# Reading a nanobody interface on a Nematocida Sm domain protein

The surface covered by this nanobody lay on an Sm domain-containing protein from Nematocida. It was largely hydrophobic, formed by a strand near the C-terminus, part of an N-terminal helix and a nearby leucine. All structures and binding outcomes described here came from computation, and none was measured.

Target sequence: MEQISEFIDCPVSVRTYCGSNYYGTLLAIDQYLNIVLQNATIDSGIKKGFLFVKGSNILLLTLVE

Starting nanobody: QVQLQESGGGLVQAGDSLRLSCTTSGSTSSIYLMGWFRQAPGEEREFGASISRGGFTIYADSVKGRFTISRDNAKNTVYLQMNSLKAEDTAVYYCAAGSSIISKDPEGYDYWGQGTQVTVSS

Structure prediction before any mutation:
């Protein structure tokens, strides 16, 4: 597997091409950049136990301090 | 502090190849992502390609199949191999570095080179 899995279990922020922002713990990532966030917060304040984000929608993925 | 220096730009004919280099120096331990952006006159900087510390690459659709990004960690250098160049590839090419996991947006990069001009004549 490629070396992008080093950020699993880290808190991350996601910005999508549609302008949405998500925050959560990076639980999984695959070779197509599809991700699953655990305990995610969507920019409207909506919370999800798990959130799937399709890799083609990801503009920016960063570590949250 | 991180410094980036691009080289390898120039004037070429359509269909030609050109290889850009970007050498990093300074405190690079926090750099997880390196990328190339380009900017034609009067346009915004456009994502071209990125490479993670572990070698994972992402390409803009406009260059996919023609450009290849690679890195040589021993030389602290990232390369952009540009094949089958077209007039629309004419731009200033910028090397960028940051701590983002993934970014196709300039915002995800903290350090930038001064740019190298690539001109493709028909």
């Amino acid at each position: 597997m490629e070396q992008i899995s080093e950020f699993i279990d880290c808190p991350v922020s996601v910005r999508t091409y549609c302008g949405s922002n998500y925050y959560g713990t990076l639980l999984a990532i695959d070779q197509y950049l599809n991700i699953v966030l655990q305990n995610a917060t969507i920019d409207s304040g909506i919370k999800k136990g798990f959130l799937f984000v399709k890799g083609s929608n990801i503009l920016l993925l960063t570590l949250v301090e | 502090q991180v410094q980036l220096q691009e080289s390898g730009g120039g004037l070429v004919q359509a269909g030609d190849s050109l290889r850009l280099s970007c050498t990093t120096s300074g405190s690079t331990s926090s750099i997880y992502l390196m990328g190339w952006f380009r900017q034609a006159p009067g346009e915004e900087r456009e994502f071209g390609a990125s490479i993670s510390r572990g070698g994972f690459t992402i390409y803009a659709d406009s260059v996919k199949g023609r450009f290849t990004i690679s890195r040589d960690n021993a030389k602290n250098t990232v390369y952009l191999q540009m094949n089958s160049l077209k007039a629309e590839d004419t731009a200033v090419y910028y090397c960028a570095a940051g701590s983002s996991i993934i970014s196709k947006d300039p915002e995800g990069y903290d350090y930038w080179g001064q740019g190298t001009q690539v001109t493709v004549s028909s």

Residues are numbered sequentially along each chain, without an antibody numbering scheme. In the starting model, the binder's CDR3 loop formed backbone hydrogen bonds with target Leu59 and Leu61. CDR1 met target Phe7, while CDR2 covered target Ile4, Gln31 and Leu33. Each variant carried one binder mutation and was compared with the running best, initially the starting nanobody.

## 1. G54S

Binder Gly54, in CDR2, only grazed target Glu2 and Gln3. Its mutation to serine was predicted to be neutral. The serine rested against Gln3 and hydrogen-bonded to its backbone, but an exposed bond of this kind may gain little over bonding to water. Glycine was retained.

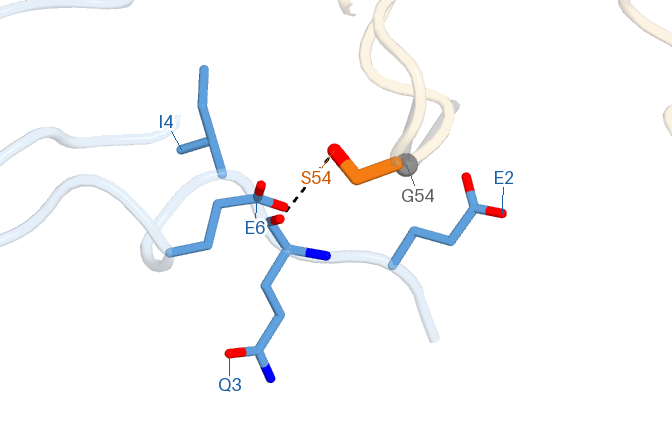
G54S is shown near target Glu2, Gln3, Ile4 and Glu6, with the old residue in gray, the new one in orange and the target's residues in blue. Throughout, dashed lines are the polar contacts of just the one model drawn; the text counts only contacts that most of the models share.

## 2. I101L

Binder Ile101, in CDR3, lay against target Phe7, Leu61, Thr62 and Leu63 and shared a backbone hydrogen bond with Leu61. With leucine in its place, predicted binding was weaker. The hydrogen bond and the contacts with Phe7 and Leu61 survived, but those with Thr62 and Leu63 disappeared. Because the two residues are isomers, shape was the likely cause, and isoleucine stayed.

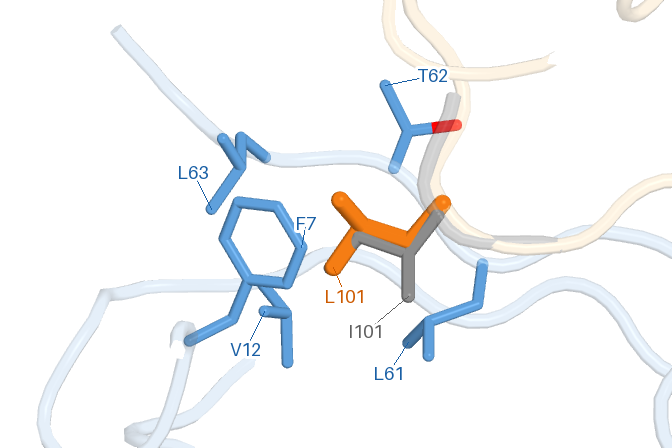
I101L is shown with target Phe7, Val12, Leu61, Thr62 and Leu63.

## 3. Y32N

In CDR1, binder Tyr32 leaned on Phe7 of the target helix. Substituting asparagine was predicted to be neutral. The smaller, polar side chain still reached Phe7, suggesting that this contact did not require an aromatic ring. The running best was unchanged.

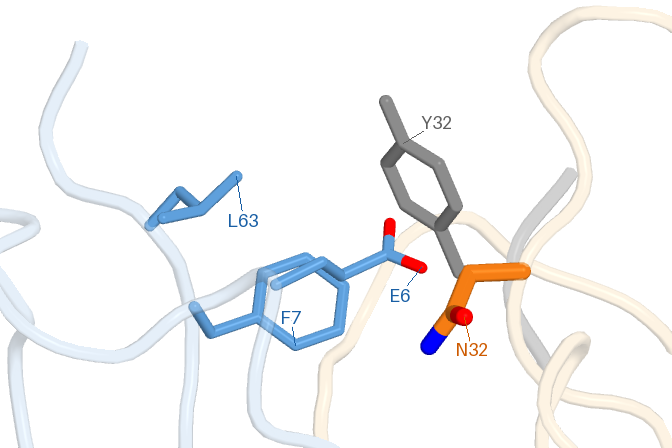
Y32N is shown beside target Glu6, Phe7 and Leu63.

## 4. Y32V

The same binder tyrosine, in contact with target Phe7, was next replaced by valine. This mutation was predicted to be deleterious, and the complex could not be modelled reliably. Since asparagine had been tolerated, loss of the ring was an insufficient explanation. Valine's branching close to the backbone may have fitted poorly, and the variant was dropped.

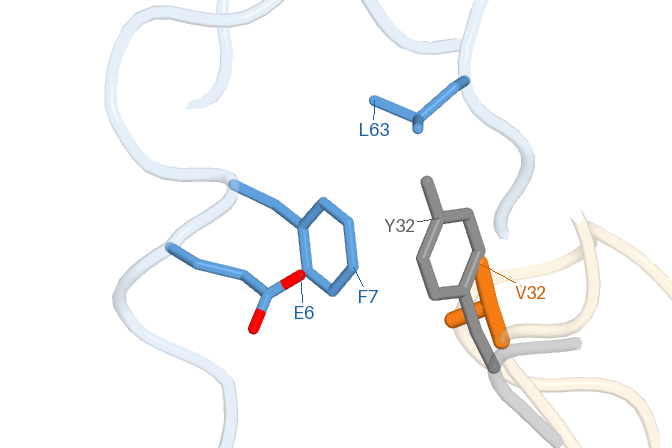
Y32V is shown beside target Glu6, Phe7 and Leu63.

## 5. F56M

Binder Phe56, in CDR2, covered target Ile4, Gln31 and Leu33. Changing it to methionine left predicted binding about the same. Methionine lost Gln31 but kept Ile4 and Leu33, so a flexible nonpolar chain apparently served this greasy patch about as well as a ring. Phenylalanine remained in the running best.

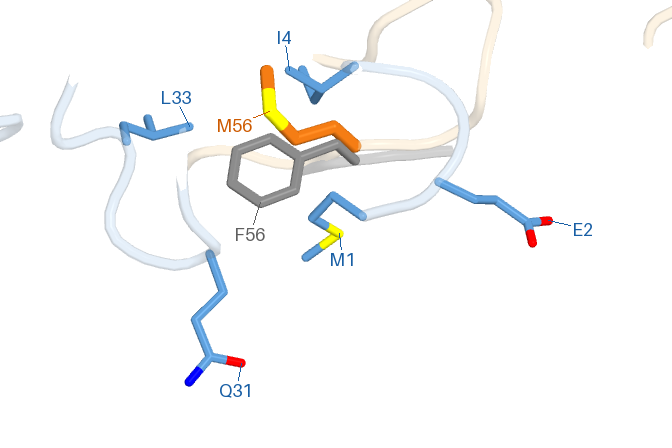
F56M is shown with target Met1, Glu2, Ile4, Gln31 and Leu33.

## 6. I102M

The side chain of binder Ile102, in CDR3, touched target Leu33 and Leu61, while its backbone hydrogen-bonded to Leu61. A methionine here was predicted to be neutral. It preserved the hydrogen bond and the Leu33 contact, and traded side-chain contact with Leu61 for target Ile58 and Leu59. One set of hydrophobic contacts probably compensated for the other, and the mutation was not adopted.

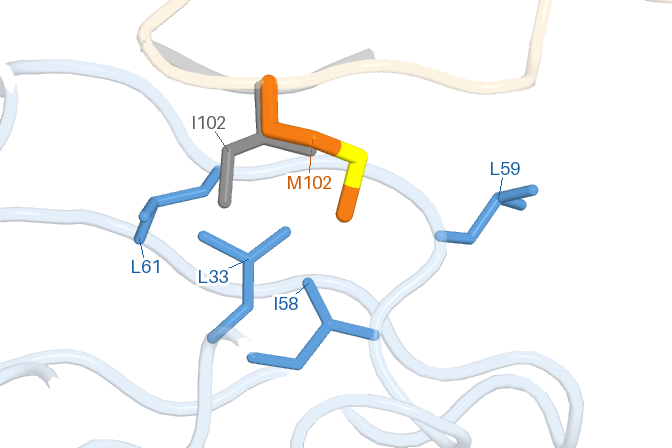
I102M is shown among target Leu33, Ile58, Leu59 and Leu61.

## 7. G108Q

Binder Gly108, later in CDR3, made only glancing contact with target Leu60. When it became glutamine, predicted binding was much weaker, and no dependable bound arrangement emerged. So light a contact did not explain the loss. Glycine permits backbone angles that other residues disfavor and needs very little room, and the loop may have relied on either property. It was kept.

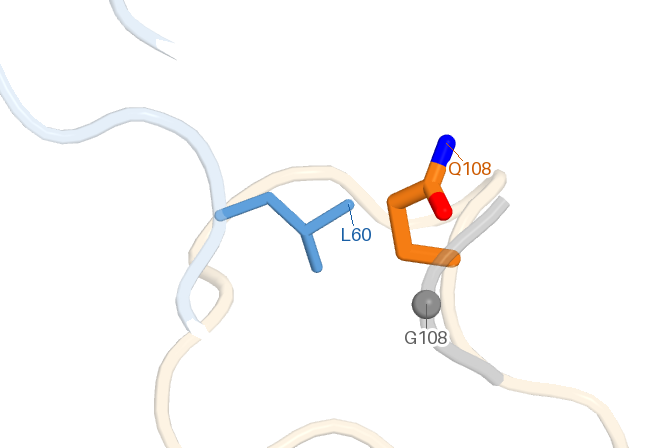
G108Q is shown next to target Leu60.

## 8. S103T

Binder Ser103 brushed target Leu59 and Leu60 from between the CDR3 residues that bonded to the target strand. Threonine, which adds a methyl group, was predicted to be deleterious. The model gave no trustworthy placement for this variant, so its contacts were unknown. Even a little extra bulk may have disturbed the pairing of the backbones, and serine stayed.

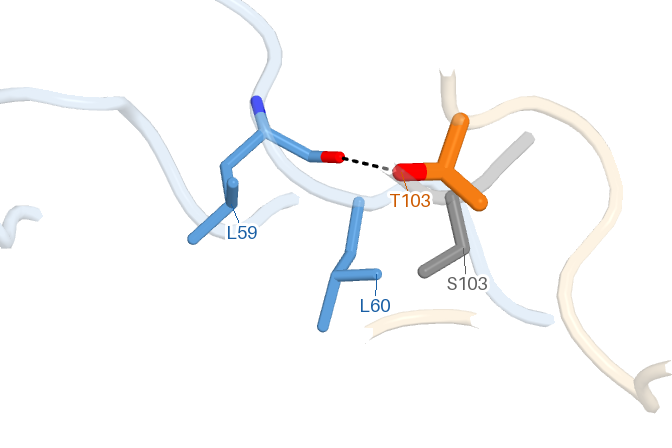
S103T is shown beside target Leu59 and Leu60.

## 9. I101Y

Tyrosine was tried in place of binder Ile101, which contacted target Phe7 and the stretch from Leu61 to Leu63. The mutation was predicted to be strongly deleterious and left the binding geometry uncertain. Together with the leucine variant, this suggested a site closely matched to isoleucine, in which a different branch point was costly and a large ring more so. The variant was discarded.

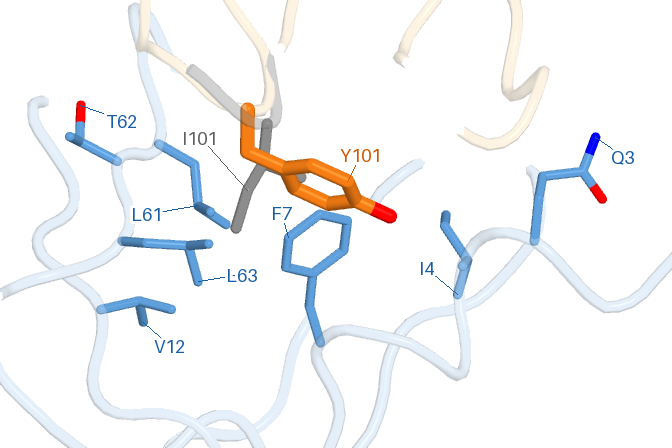
I101Y is shown with target Gln3, Ile4, Phe7, Val12, Leu61, Thr62 and Leu63.

## 10. S100H

Binder Ser100, in CDR3, skimmed target Leu60, Leu61 and Thr62. Replacing it with histidine gave weaker predicted binding. No reliable complex was obtained, but a plausible reading was that the imidazole ring was too large for a position so near the target strand. The running best did not change.

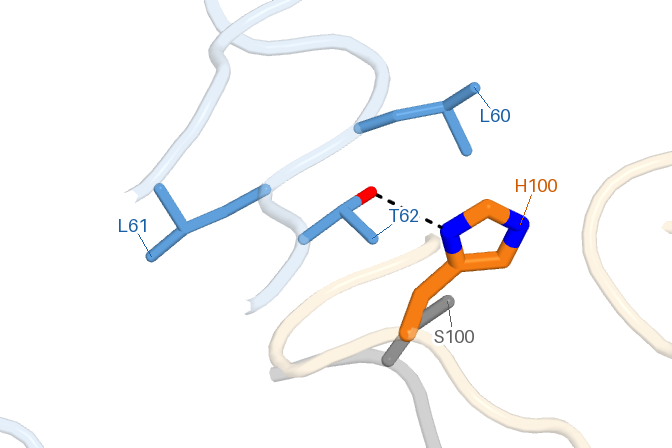
S100H is shown against target Leu60, Leu61 and Thr62.

## 11. S100A

Binder Ser100, with its light contacts to target Leu60, Leu61 and Thr62, was then changed to alanine. This mutation was predicted to be beneficial. Alanine touched the same residues just as lightly, while elsewhere binder Tyr32 gained contact with target Leu63. Removing the hydroxyl may have avoided the cost of shielding a polar group from water and let the binder settle more closely. The variant became the running best.

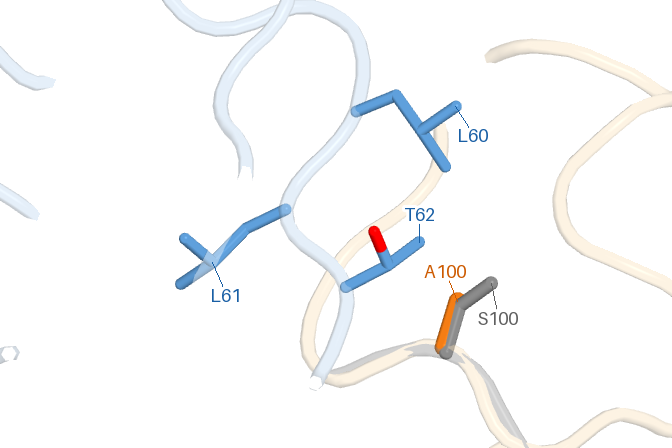
S100A is shown against target Leu60, Leu61 and Thr62.

## 12. K104R

Binder Lys104, in CDR3, contributed a backbone hydrogen bond to target Leu59. With arginine at this position, predicted binding was stronger. Arginine kept that bond, lay against target Tyr17, and hydrogen-bonded to the backbone of target Gly55 and Ile58. Both residues are positively charged, so the gain probably came from the guanidinium group, which offers a flat face to an aromatic ring and several donors to backbone carbonyls. K104R joined S100A in the running best.

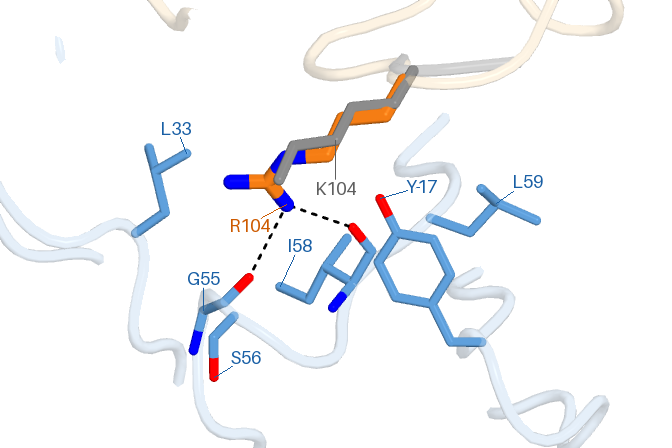
K104R is shown with target Tyr17, Leu33, Gly55, Ser56, Ile58 and Leu59.

## 13. S103Y

Binder Ser103, still just touching target Leu59 and Leu60, was mutated to tyrosine. Predicted binding became much weaker, and the nanobody could not be placed with confidence. Threonine had been deleterious on the earlier background, and the heavier penalty for a far larger side chain was consistent with a shortage of space. Serine was again retained.

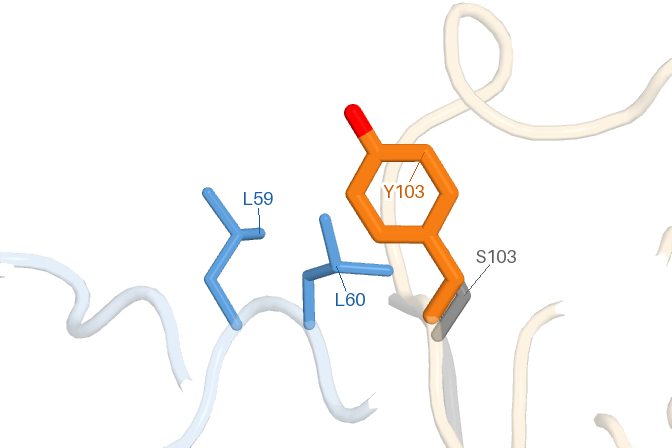
S103Y is shown beside target Leu59 and Leu60.

## 14. D105I

Binder Asp105, in CDR3, rested its charged side chain against target Leu59. Exchanging it for isoleucine was predicted to be beneficial. The new residue contacted both Leu59 and Leu60. A carboxylate finds no hydrogen-bonding partner in a leucine side chain, so covering these leucines with hydrocarbon was probably a better chemical match. D105I was carried forward with S100A and K104R.

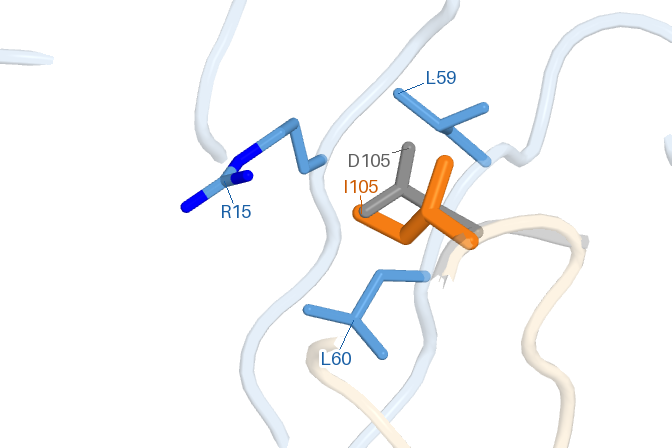
D105I is shown with target Arg15, Leu59 and Leu60.

## 15. G54S

The G54S mutation was repeated on the updated running best, in which binder Gly54 lightly touched target Glu2. Once more it was predicted to be neutral. This time serine merely grazed target Ile4, without the earlier hydrogen bond to Gln3. The shifting contacts suggested a loosely held edge of the interface, and glycine stayed.

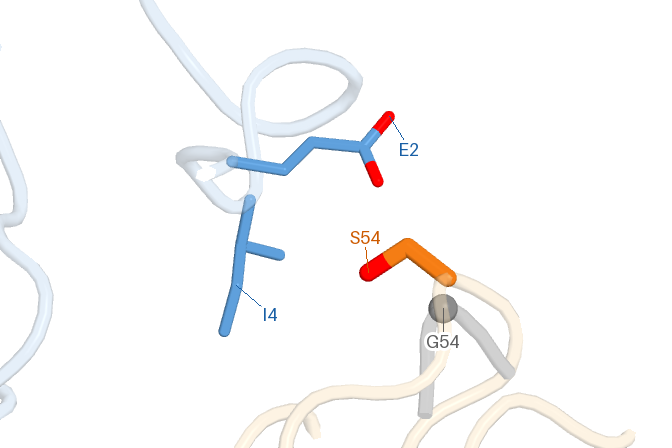
G54S is shown near target Glu2 and Ile4.

## 16. A100D

Binder Ala100, in slight contact with target Leu60, Leu61 and Thr62, was replaced by aspartate. The change was predicted to be deleterious. Aspartate pressed against Thr62, but binder Tyr32 lost target Leu63 and binder Glu107 lost target Leu60. A larger, charged group may have nudged the binder away from the strand. This fitted the preference for a small, nonpolar residue suggested by the histidine and alanine variants, and alanine was kept.

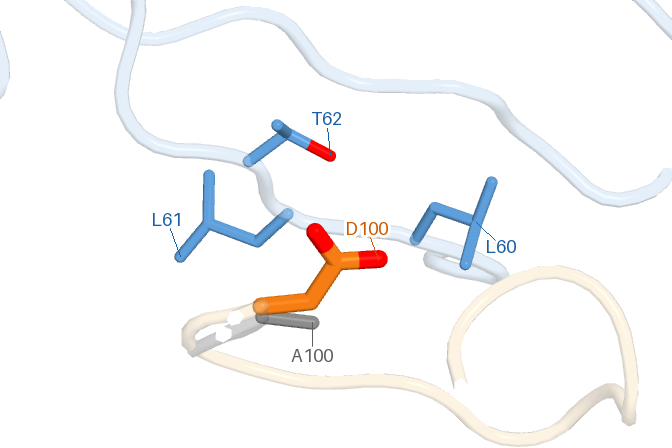
A100D is shown against target Leu60, Leu61 and Thr62.

## 17. E107Q

In the running best, binder Glu107 of CDR3 formed a salt bridge with target Arg15 and lay across Leu60. Its uncharged counterpart, glutamine, produced no clear change in predicted binding. Glutamine hydrogen-bonded to Arg15 and preserved the Leu60 contact, suggesting that the negative charge was dispensable if a polar partner remained. Glutamate was retained.

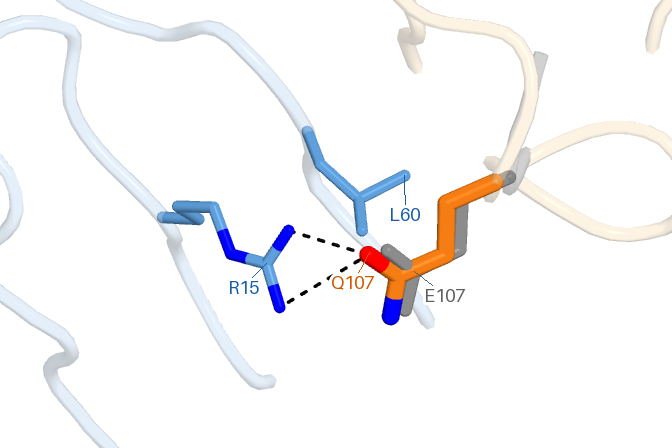
E107Q is shown with target Arg15 and Leu60.

## The best design and what the target favored

The best design overall carried S100A, K104R and D105I, all in CDR3. Its predicted binding was much stronger than that of the starting nanobody, although the modelled interface was only moderately confident.

Final nanobody: QVQLQESGGGLVQAGDSLRLSCTTSGSTSSIYLMGWFRQAPGEEREFGASISRGGFTIYADSVKGRFTISRDNAKNTVYLQMNSLKAEDTAVYYCAAGSAIISRIPEGYDYWGQGTQVTVSS

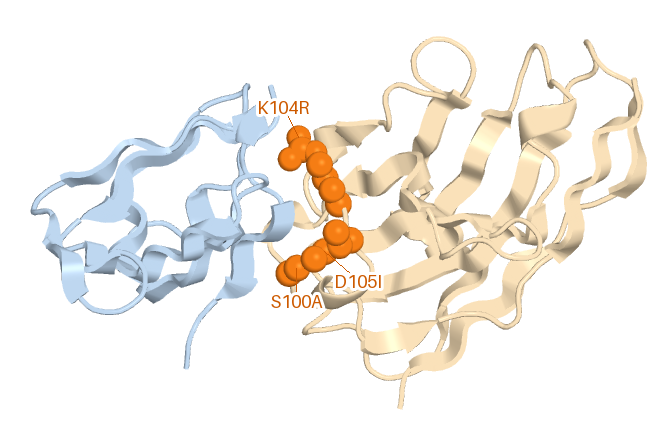
The whole final complex is shown with the target in pale blue, the binder in pale orange and the side chains that differ from the start as orange spheres.

The predictions favored a binder that paired its CDR3 backbone with target Leu59 and Leu61 and covered the adjacent hydrophobic surface. Binder position 101 favored isoleucine against target Phe7, Leu61 and Leu63, whereas position 102 accepted isoleucine or methionine near target Leu33. Position 104 favored arginine, which reached target Tyr17 and the backbone of Gly55 and Ile58. Position 105 favored a hydrophobic side chain over target Leu59 and Leu60.

Other binder positions were more permissive in the models. Glutamate or glutamine at 107 partnered target Arg15, phenylalanine or methionine at 56 covered target Leu33, tyrosine or asparagine at 32 met target Phe7, and position 54 took glycine or serine.

Several lightly touching binder positions were nevertheless demanding, and the predictions favored keeping them small: alanine at 100, serine at 103 and glycine at 108. They argued against added bulk at those sites, aspartate at 100 or 105, leucine or tyrosine at 101, and valine at 32.